Nanobody variants against a Burkholderiaceae protein

The target is a gamma-butyrobetaine hydroxylase-like N-terminal domain-containing protein from Burkholderiaceae.

Target sequence: MKWPSEVRLDRGARVLTLRWPDGNELTIGHAQLREACPCAECRRLRLGGDVVRAAQGLTVTDLQSMGYGMQIVFSDGHARGIYPWTYLAQLA

Starting nanobody, numbered sequentially along the chain: QVQLVESGGGLVQAGGSLRLSCAASRYTFSEYSVAWFRRAPGKEREFVAAINVGFGLTYYADSVKGRFTISRDHAKNTVSLQMNSLRPEDTAVYYCAIWKRSRDYIVVLRPNYWGQGTRVTVSA

The predicted pose of the binder on its target:
Amino acid sequence: MKWPSEVRLDRGARVLTLRWPDGNELTIGHAQLREACPCAECRRLRLGGDVVRAAQGLTVTDLQSMGYGMQIVFSDGHARGIYPWTYLAQLA
Amino acid sequence: QVQLVESGGGLVQAGGSLRLSCAASRYTFSEYSVAWFRRAPGKEREFVAAINVGFGLTYYADSVKGRFTISRDHAKNTVSLQMNSLRPEDTAVYYCAIWKRSRDYIVVLRPNYWGQGTRVTVSA
Repeated sequence: MKWPSEVRLDRGARVLTLRWPDGNELTIGHAQLREACPCAECRRLRLGGDVVRAAQGLTVTDLQSMGYGMQIVFSDGHARGIYPWTYLAQLA
Repeated sequence: QVQLVESGGGLVQAGGSLRLSCAASRYTFSEYSVAWFRRAPGKEREFVAAINVGFGLTYYADSVKGRFTISRDHAKNTVSLQMNSLRPEDTAVYYCAIWKRSRDYIVVLRPNYWGQGTRVTVSA
């Protein structure tokens, strides 16, 4: 599986841009990332019929690579989500 | 320079267990993500499991989920991979790798450091 070579965090535009070695790019909004958080807590909420919502003005504040994907930390303190690269590719 | 040392590899029969460890020589794992990869003869390196040590978040490749457990030993500053119900297809050299936490606008996704590898052989 091909993984991106870099991730750009743009706090002002509230987007995350992934770039692959072949030059392909994918851009995802911070709010979209938060609402799609795949952690057990957020998955449980969706399975129970609740909507996971991003707070107004929410940003990504930190990123940590984990090889197969990355942990994303948000300005609301939510940090439980690990986003596989394949999952991120599906969000665009 | 951080040096990573894997240990715990060996020969085991199918169905058996092994516990691998990854230790860092000069840094605590609290600021790193740690992953195990493996490379079987003639194959490309593949992901096995990862842990974000600061948050304790883990992830596993589908082929090992339910059989392998990645964990941190806080007292020894090591990351371990407990491998249960081993199969011949788990035979490989196992490597640990680390990524430092990044606060930059651009995050480069290559591991900062790799270990030398520890060999695991699972006989039928």

All structures and outcomes here are computed predictions, and none has been measured in the laboratory.

1. What does Phe55Leu do in the binder's CDR2? It is predicted to improve binding greatly over the start, and this design becomes the running best. Phenylalanine lies against target Gln71 and Ala79, whereas leucine meets Arg80 and Ile82, where a smaller, branched side chain may fit better. Binder Ser102 also gains a backbone hydrogen bond with target Leu63, though Trp99 loses its bond to target Gln64.

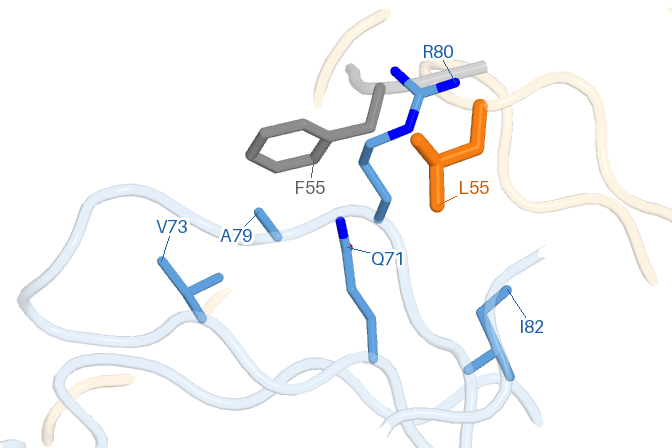
Phe55Leu, with the old side chain gray, the new one orange, and target Gln71, Val73, Ala79, Arg80 and Ile82 blue. Only one of the repeated predictions is pictured each time, with dashes for its possible hydrogen bonds; the text follows the consensus of the predictions, so the two can differ.

2. How do Ile51Met and Thr58Ile fare together? The design scores far below the running best and is dropped. Both original CDR2 residues only graze target Met66, and the variant cannot be placed reliably on the target, so contacts do not explain the loss.

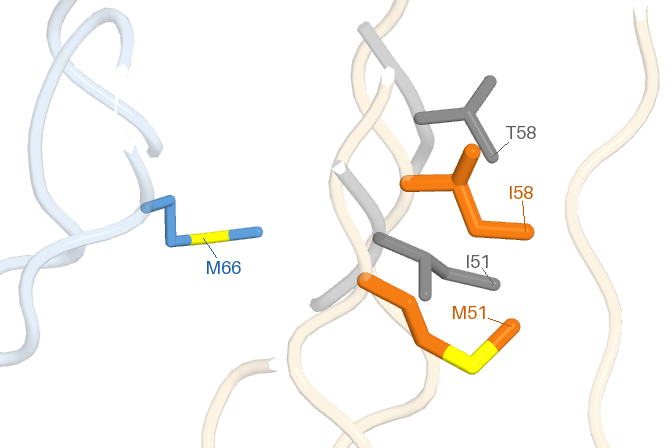
Ile51Met and Thr58Ile beside target Met66.

3. What follows from Glu31Leu with Trp99Gln? Predicted binding is much weaker, and neither is kept. Binder Glu31 hardly reaches target Gln64, but Trp99 in CDR3 covers target Ser65, Met66 and Gly67 and hydrogen-bonds to Ser65. Losing that broad ring is a plausible cause, although the substitutions are not separated and no dependable complex emerges.

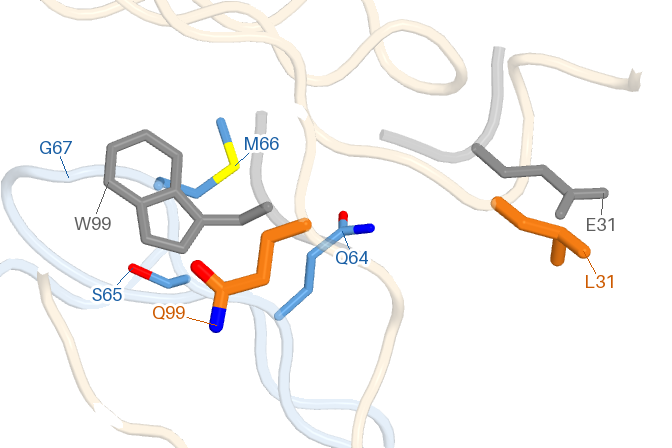
Trp99Gln and Glu31Leu with target Gln64, Ser65, Met66 and Gly67.

4. What is the effect of Leu109Phe in CDR3? It is predicted to impair binding, so leucine stays. Leucine nestles against target Pro4 through Val7 and Trp85, with a backbone hydrogen bond to Ser5. Phenylalanine loses that bond and lies against target Met1, Trp3 and Ser5, suggesting that the ring is too bulky for leucine's niche.

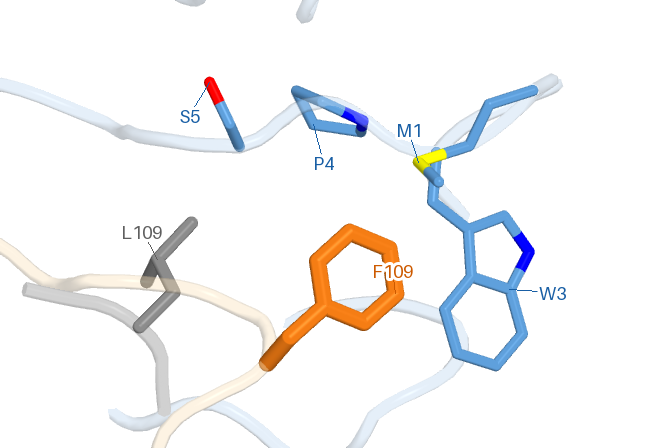
Leu109Phe near target Met1, Trp3, Pro4 and Ser5, with the old binder laid onto the new pose.

5. How does Tyr59His with Arg103Gln compare? Predicted binding is about the same, and the running best stands. Histidine preserves the ring contact with target Tyr68. Glutamine in CDR3 still touches target Asp62, giving up a salt bridge there but also removing a positive charge near target Arg11. Those effects may cancel.

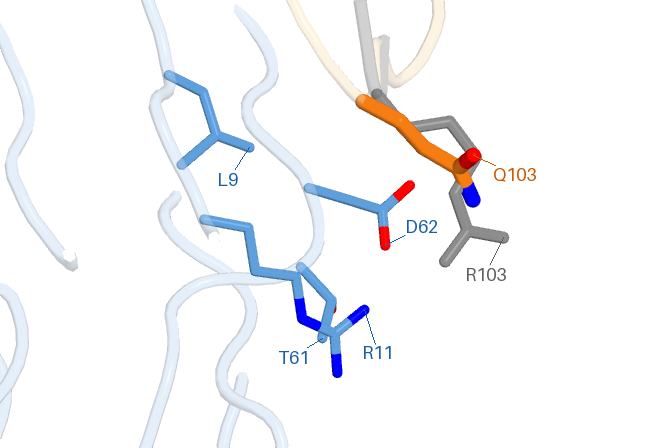
Arg103Gln with target Leu9, Arg11, Thr61 and Asp62.

6. What happens with Trp99Leu and Ser102Leu? This design is expected to be a much weaker binder and is set aside. It has no trustworthy modelled placement. Leucine may be a poor replacement for the flat ring over target Ser65 to Gly67, or the second substitution may disturb binder Ser102's backbone bond to target Leu63.

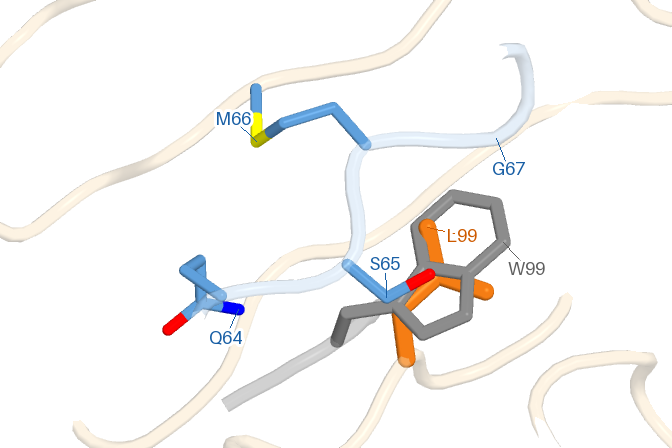
Trp99Leu beside target Gln64 through Gly67.

7. What about Tyr32Asn and Ser33Val in CDR1? They score far below the running best and are not retained. Binder position 32 only brushes target Gln64 either way. Ser33 hydrogen-bonds to target Gln64 and the Ser65 backbone, while valine merely rests against Gln64 and Met66. The missing hydroxyl could account for the drop, though either substitution may contribute.

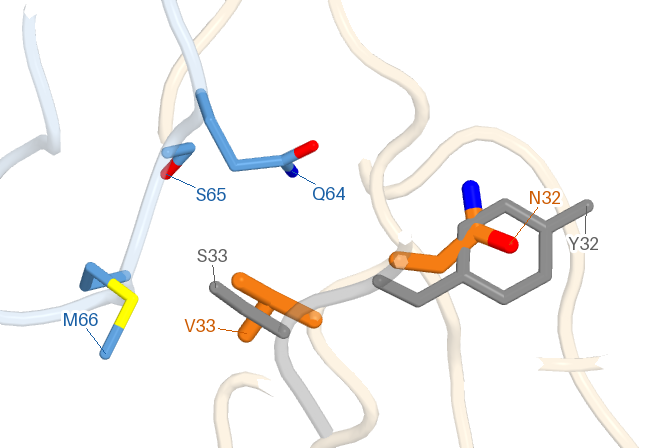
Ser33Val and Tyr32Asn with target Gln64, Ser65 and Met66.

8. How do Asn52Glu and Leu57Phe affect the design? They are predicted to impair binding severely and are discarded. In CDR2, Asn52 hydrogen-bonds to target Gln71 and touches Met66, and both original residues meet target Ile82. Added charge and bulk may be hard to fit on this largely nonpolar patch, but there is no reliable structure to check.

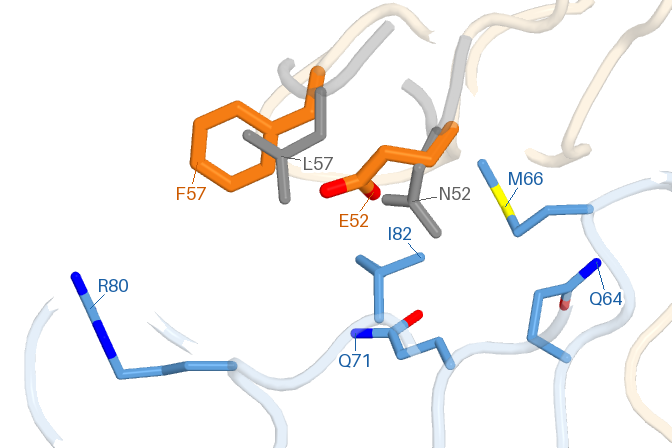
Asn52Glu and Leu57Phe among target Gln64, Met66, Gln71, Arg80 and Ile82.

9. Where does Trp99Tyr with Val108Ile land? It scores about level with the running best, which remains in place. Tyrosine loses the hydrogen bond to target Ser65 yet still covers Ser65 to Gly67. Alongside the glutamine and leucine variants, this suggests that an aromatic face matters more than the bond. Binder position 108 stays at the fringe of target Ser5 and Glu6.

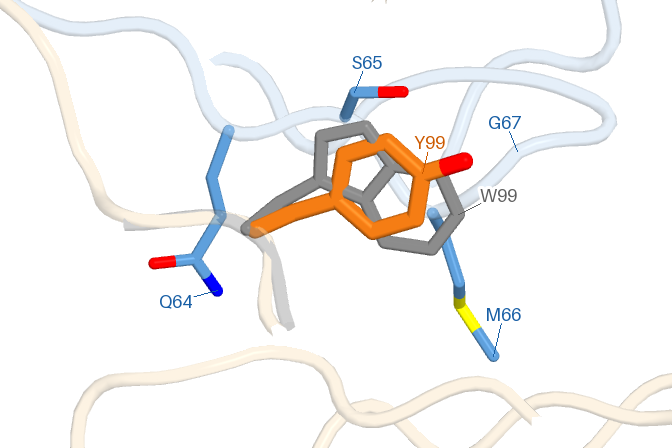
Trp99Tyr against target Gln64 through Gly67.

10. What does Tyr59Leu do alone? Predicted binding is much weaker, so tyrosine stays. Leucine keeps contact with target Tyr68 and adds Ile82, but binder Ser33 loses target Met66, and binder Leu109 loses its backbone bond to target Ser5. Since histidine is tolerated in design 5, a flat ring here may help seat the nanobody.

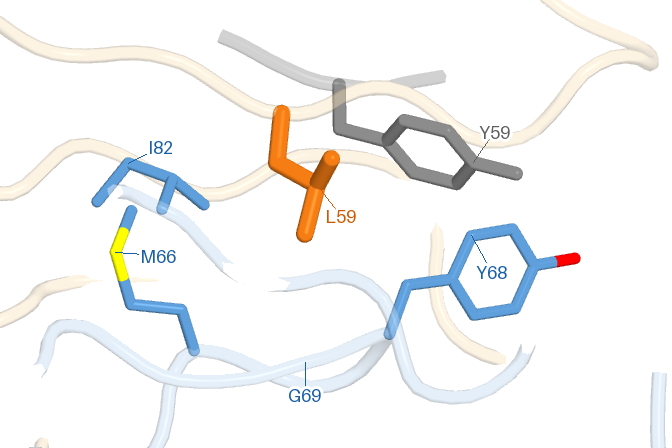
Tyr59Leu with target Met66, Tyr68, Gly69 and Ile82.

11. What comes of Ile51Ala with Val108Leu? The pair scores far below the running best and is left behind. Binder Ile51 has only marginal contact with target Met66, as does Val108 with target Ser5 and Glu6, and the variant's placement is uncertain. Contacts offer no explanation, though Ile51, also replaced in design 2, may support the nanobody's own fold.

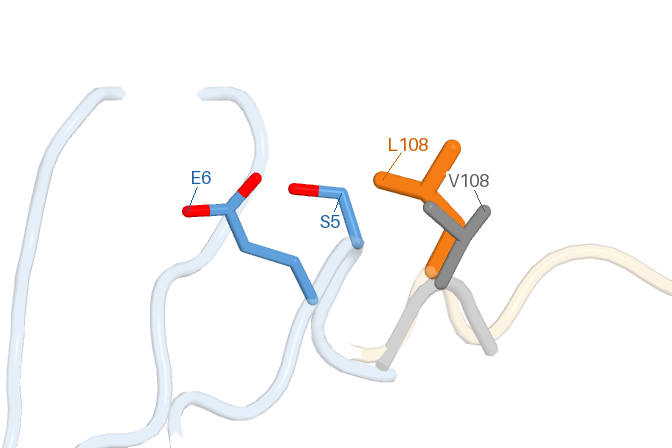
Val108Leu near target Ser5 and Glu6.

12. How does Tyr32Asn fare when paired with Ser33Ala? A much weaker binder is expected, and the running best is unchanged. Position 32 remains peripheral. Alanine touches target Gln64 and Met66 but, like valine, lacks serine's hydrogen bonds. Small size alone seems insufficient, although the shared Tyr32Asn prevents a firm assignment.

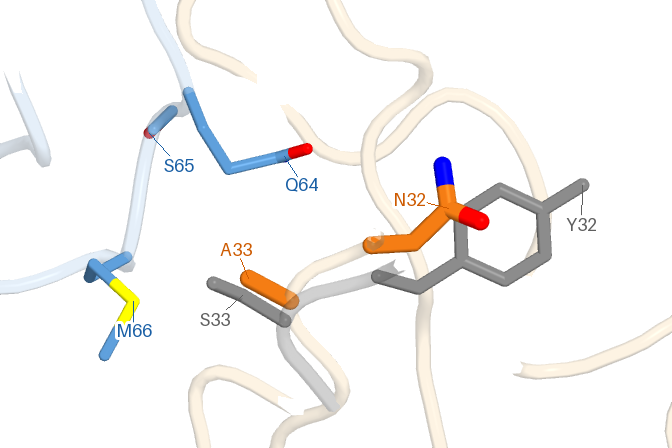
Ser33Ala and Tyr32Asn beside target Gln64, Ser65 and Met66.

13. What does Tyr32Ser do by itself? It is predicted to impair binding greatly and is not kept. Neither side chain does more than skim target Gln64. However, binder Ser33 and Arg101 lose hydrogen bonds to that residue, and Ser102 loses its bond to target Leu63. Despite gains elsewhere, including a salt bridge from Arg101 to target Asp62, the loops may sit less well.

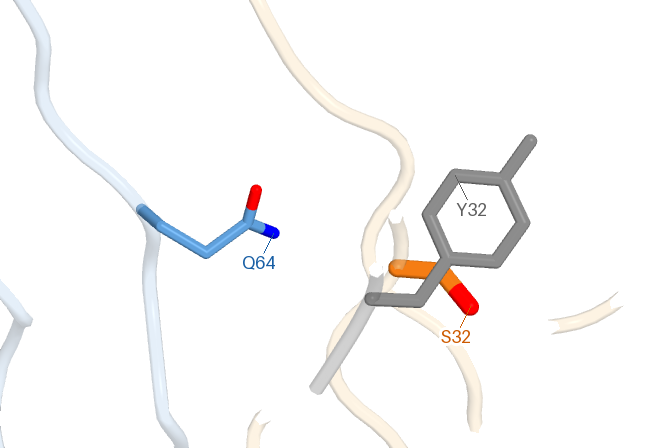
Tyr32Ser near target Gln64.

14. What is the result of Tyr32Phe with Ser33Tyr? Predicted binding is far weaker, and both are dropped. No credible complex is modelled. A large ring probably cannot fit where binder Ser33 bonds to target Gln64 and Ser65, though the role of Tyr32Phe is unresolved.

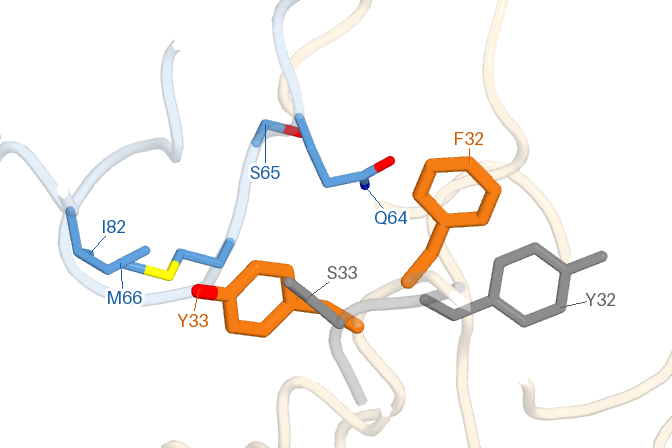
Ser33Tyr and Tyr32Phe with target Gln64, Ser65, Met66 and Ile82.

15. How do Tyr105Thr and Val107Tyr play out in CDR3? The design scores above the running best and replaces it. Binder Tyr105 lies along target Arg8 to Asp10 and pairs its backbone with Leu9, whereas threonine makes little contact. Tyr107 rests on target Glu6, giving up valine's backbone bond to target Val7 and contact with Leu63. Binder Asp104 now pairs with target Leu9, suggesting that the loop slides along the target strand. Neither substitution can be credited alone.

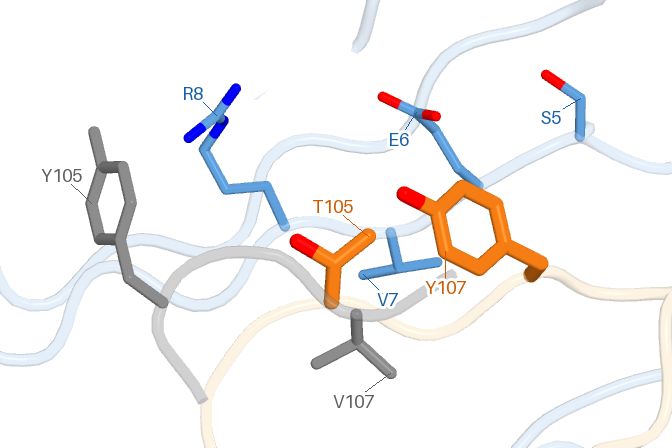
Tyr105Thr and Val107Tyr along target Ser5 through Arg8, with the old binder laid onto the new pose.

16. What does Tyr107Phe do to that design? It is expected to make a much weaker binder, so tyrosine is retained. Phenylalanine leaves target Glu6 for Val7, Leu9 and Leu63. The nanobody shifts, and its Asn52 and Leu55 lose target Ile82. Without a hydroxyl, the ring may seek nonpolar surroundings at the expense of CDR2's fit.

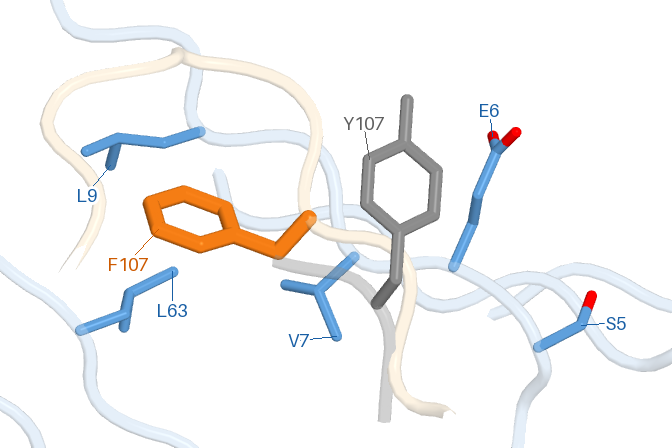
Tyr107Phe with target Ser5, Glu6, Val7, Leu9 and Leu63.

17. What happens when Tyr32Asn accompanies Thr58Trp? Predicted binding is stronger, and both are carried forward. Before and after, binder position 32 scarcely meets target Gln64 and position 58 scarcely meets target Met66, so contacts do not explain the gain. Asn32 is tolerated in this setting, which hints that losing Ser33 is the difficulty in designs 7 and 12.

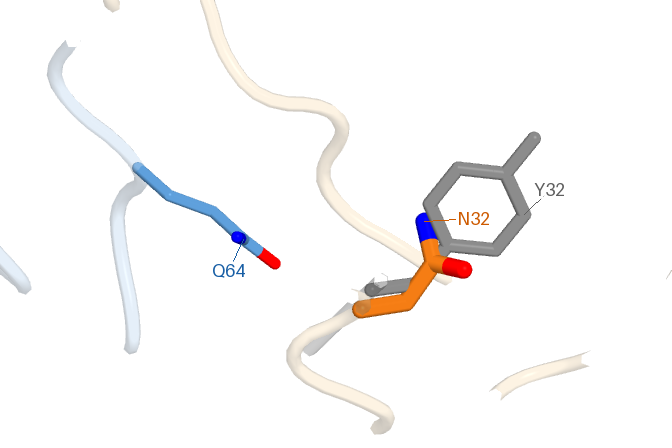
Tyr32Asn beside target Gln64.

Design 17 is the best overall and is predicted to bind much more strongly than the start. It carries Tyr32Asn, Phe55Leu, Thr58Trp, Tyr105Thr and Val107Tyr.

Final sequence: QVQLVESGGGLVQAGGSLRLSCAASRYTFSENSVAWFRRAPGKEREFVAAINVGLGLWYYADSVKGRFTISRDHAKNTVSLQMNSLRPEDTAVYYCAIWKRSRDTIYVLRPNYWGQGTRVTVSA

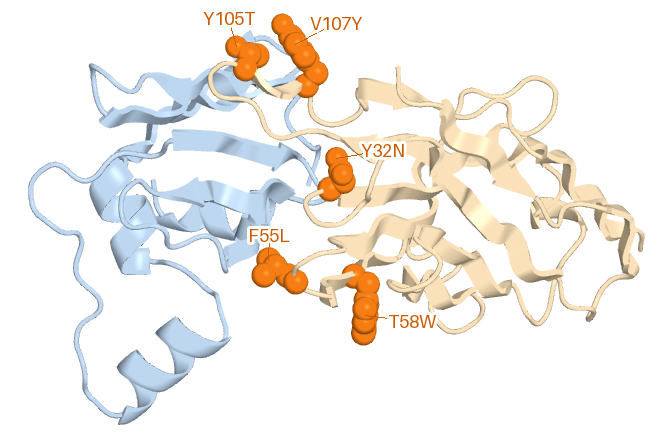
The final complex, with the target pale blue, the binder pale orange and side chains that differ from the start as orange spheres.

What does this target want from a binder? Around target Gln64 to Tyr68, the predictions favor a small hydrogen-bonding serine at binder position 33 and aromatic rings at 59 and 99. In CDR2, they favor Asn52 bonding to target Gln71, with leucines at 55 and 57 against target Ile82.

CDR3 pairs with a target strand through its backbone: in the best design, binder Asp104, Ile106 and Val108 bond to target Leu9, Val7 and Ser5, respectively. Ile106 and Val108 add compact nonpolar packing, while position 107, against target Glu6, favors tyrosine over phenylalanine.

The predictions argue against replacing Ser33, removing the rings at 59 or 99, or adding charge and bulk together at 52 and 57, though much of this evidence comes from paired substitutions. Binder positions 32 and 51 also call for care, since designs altered there can lose much predicted binding even though these residues hardly touch the target.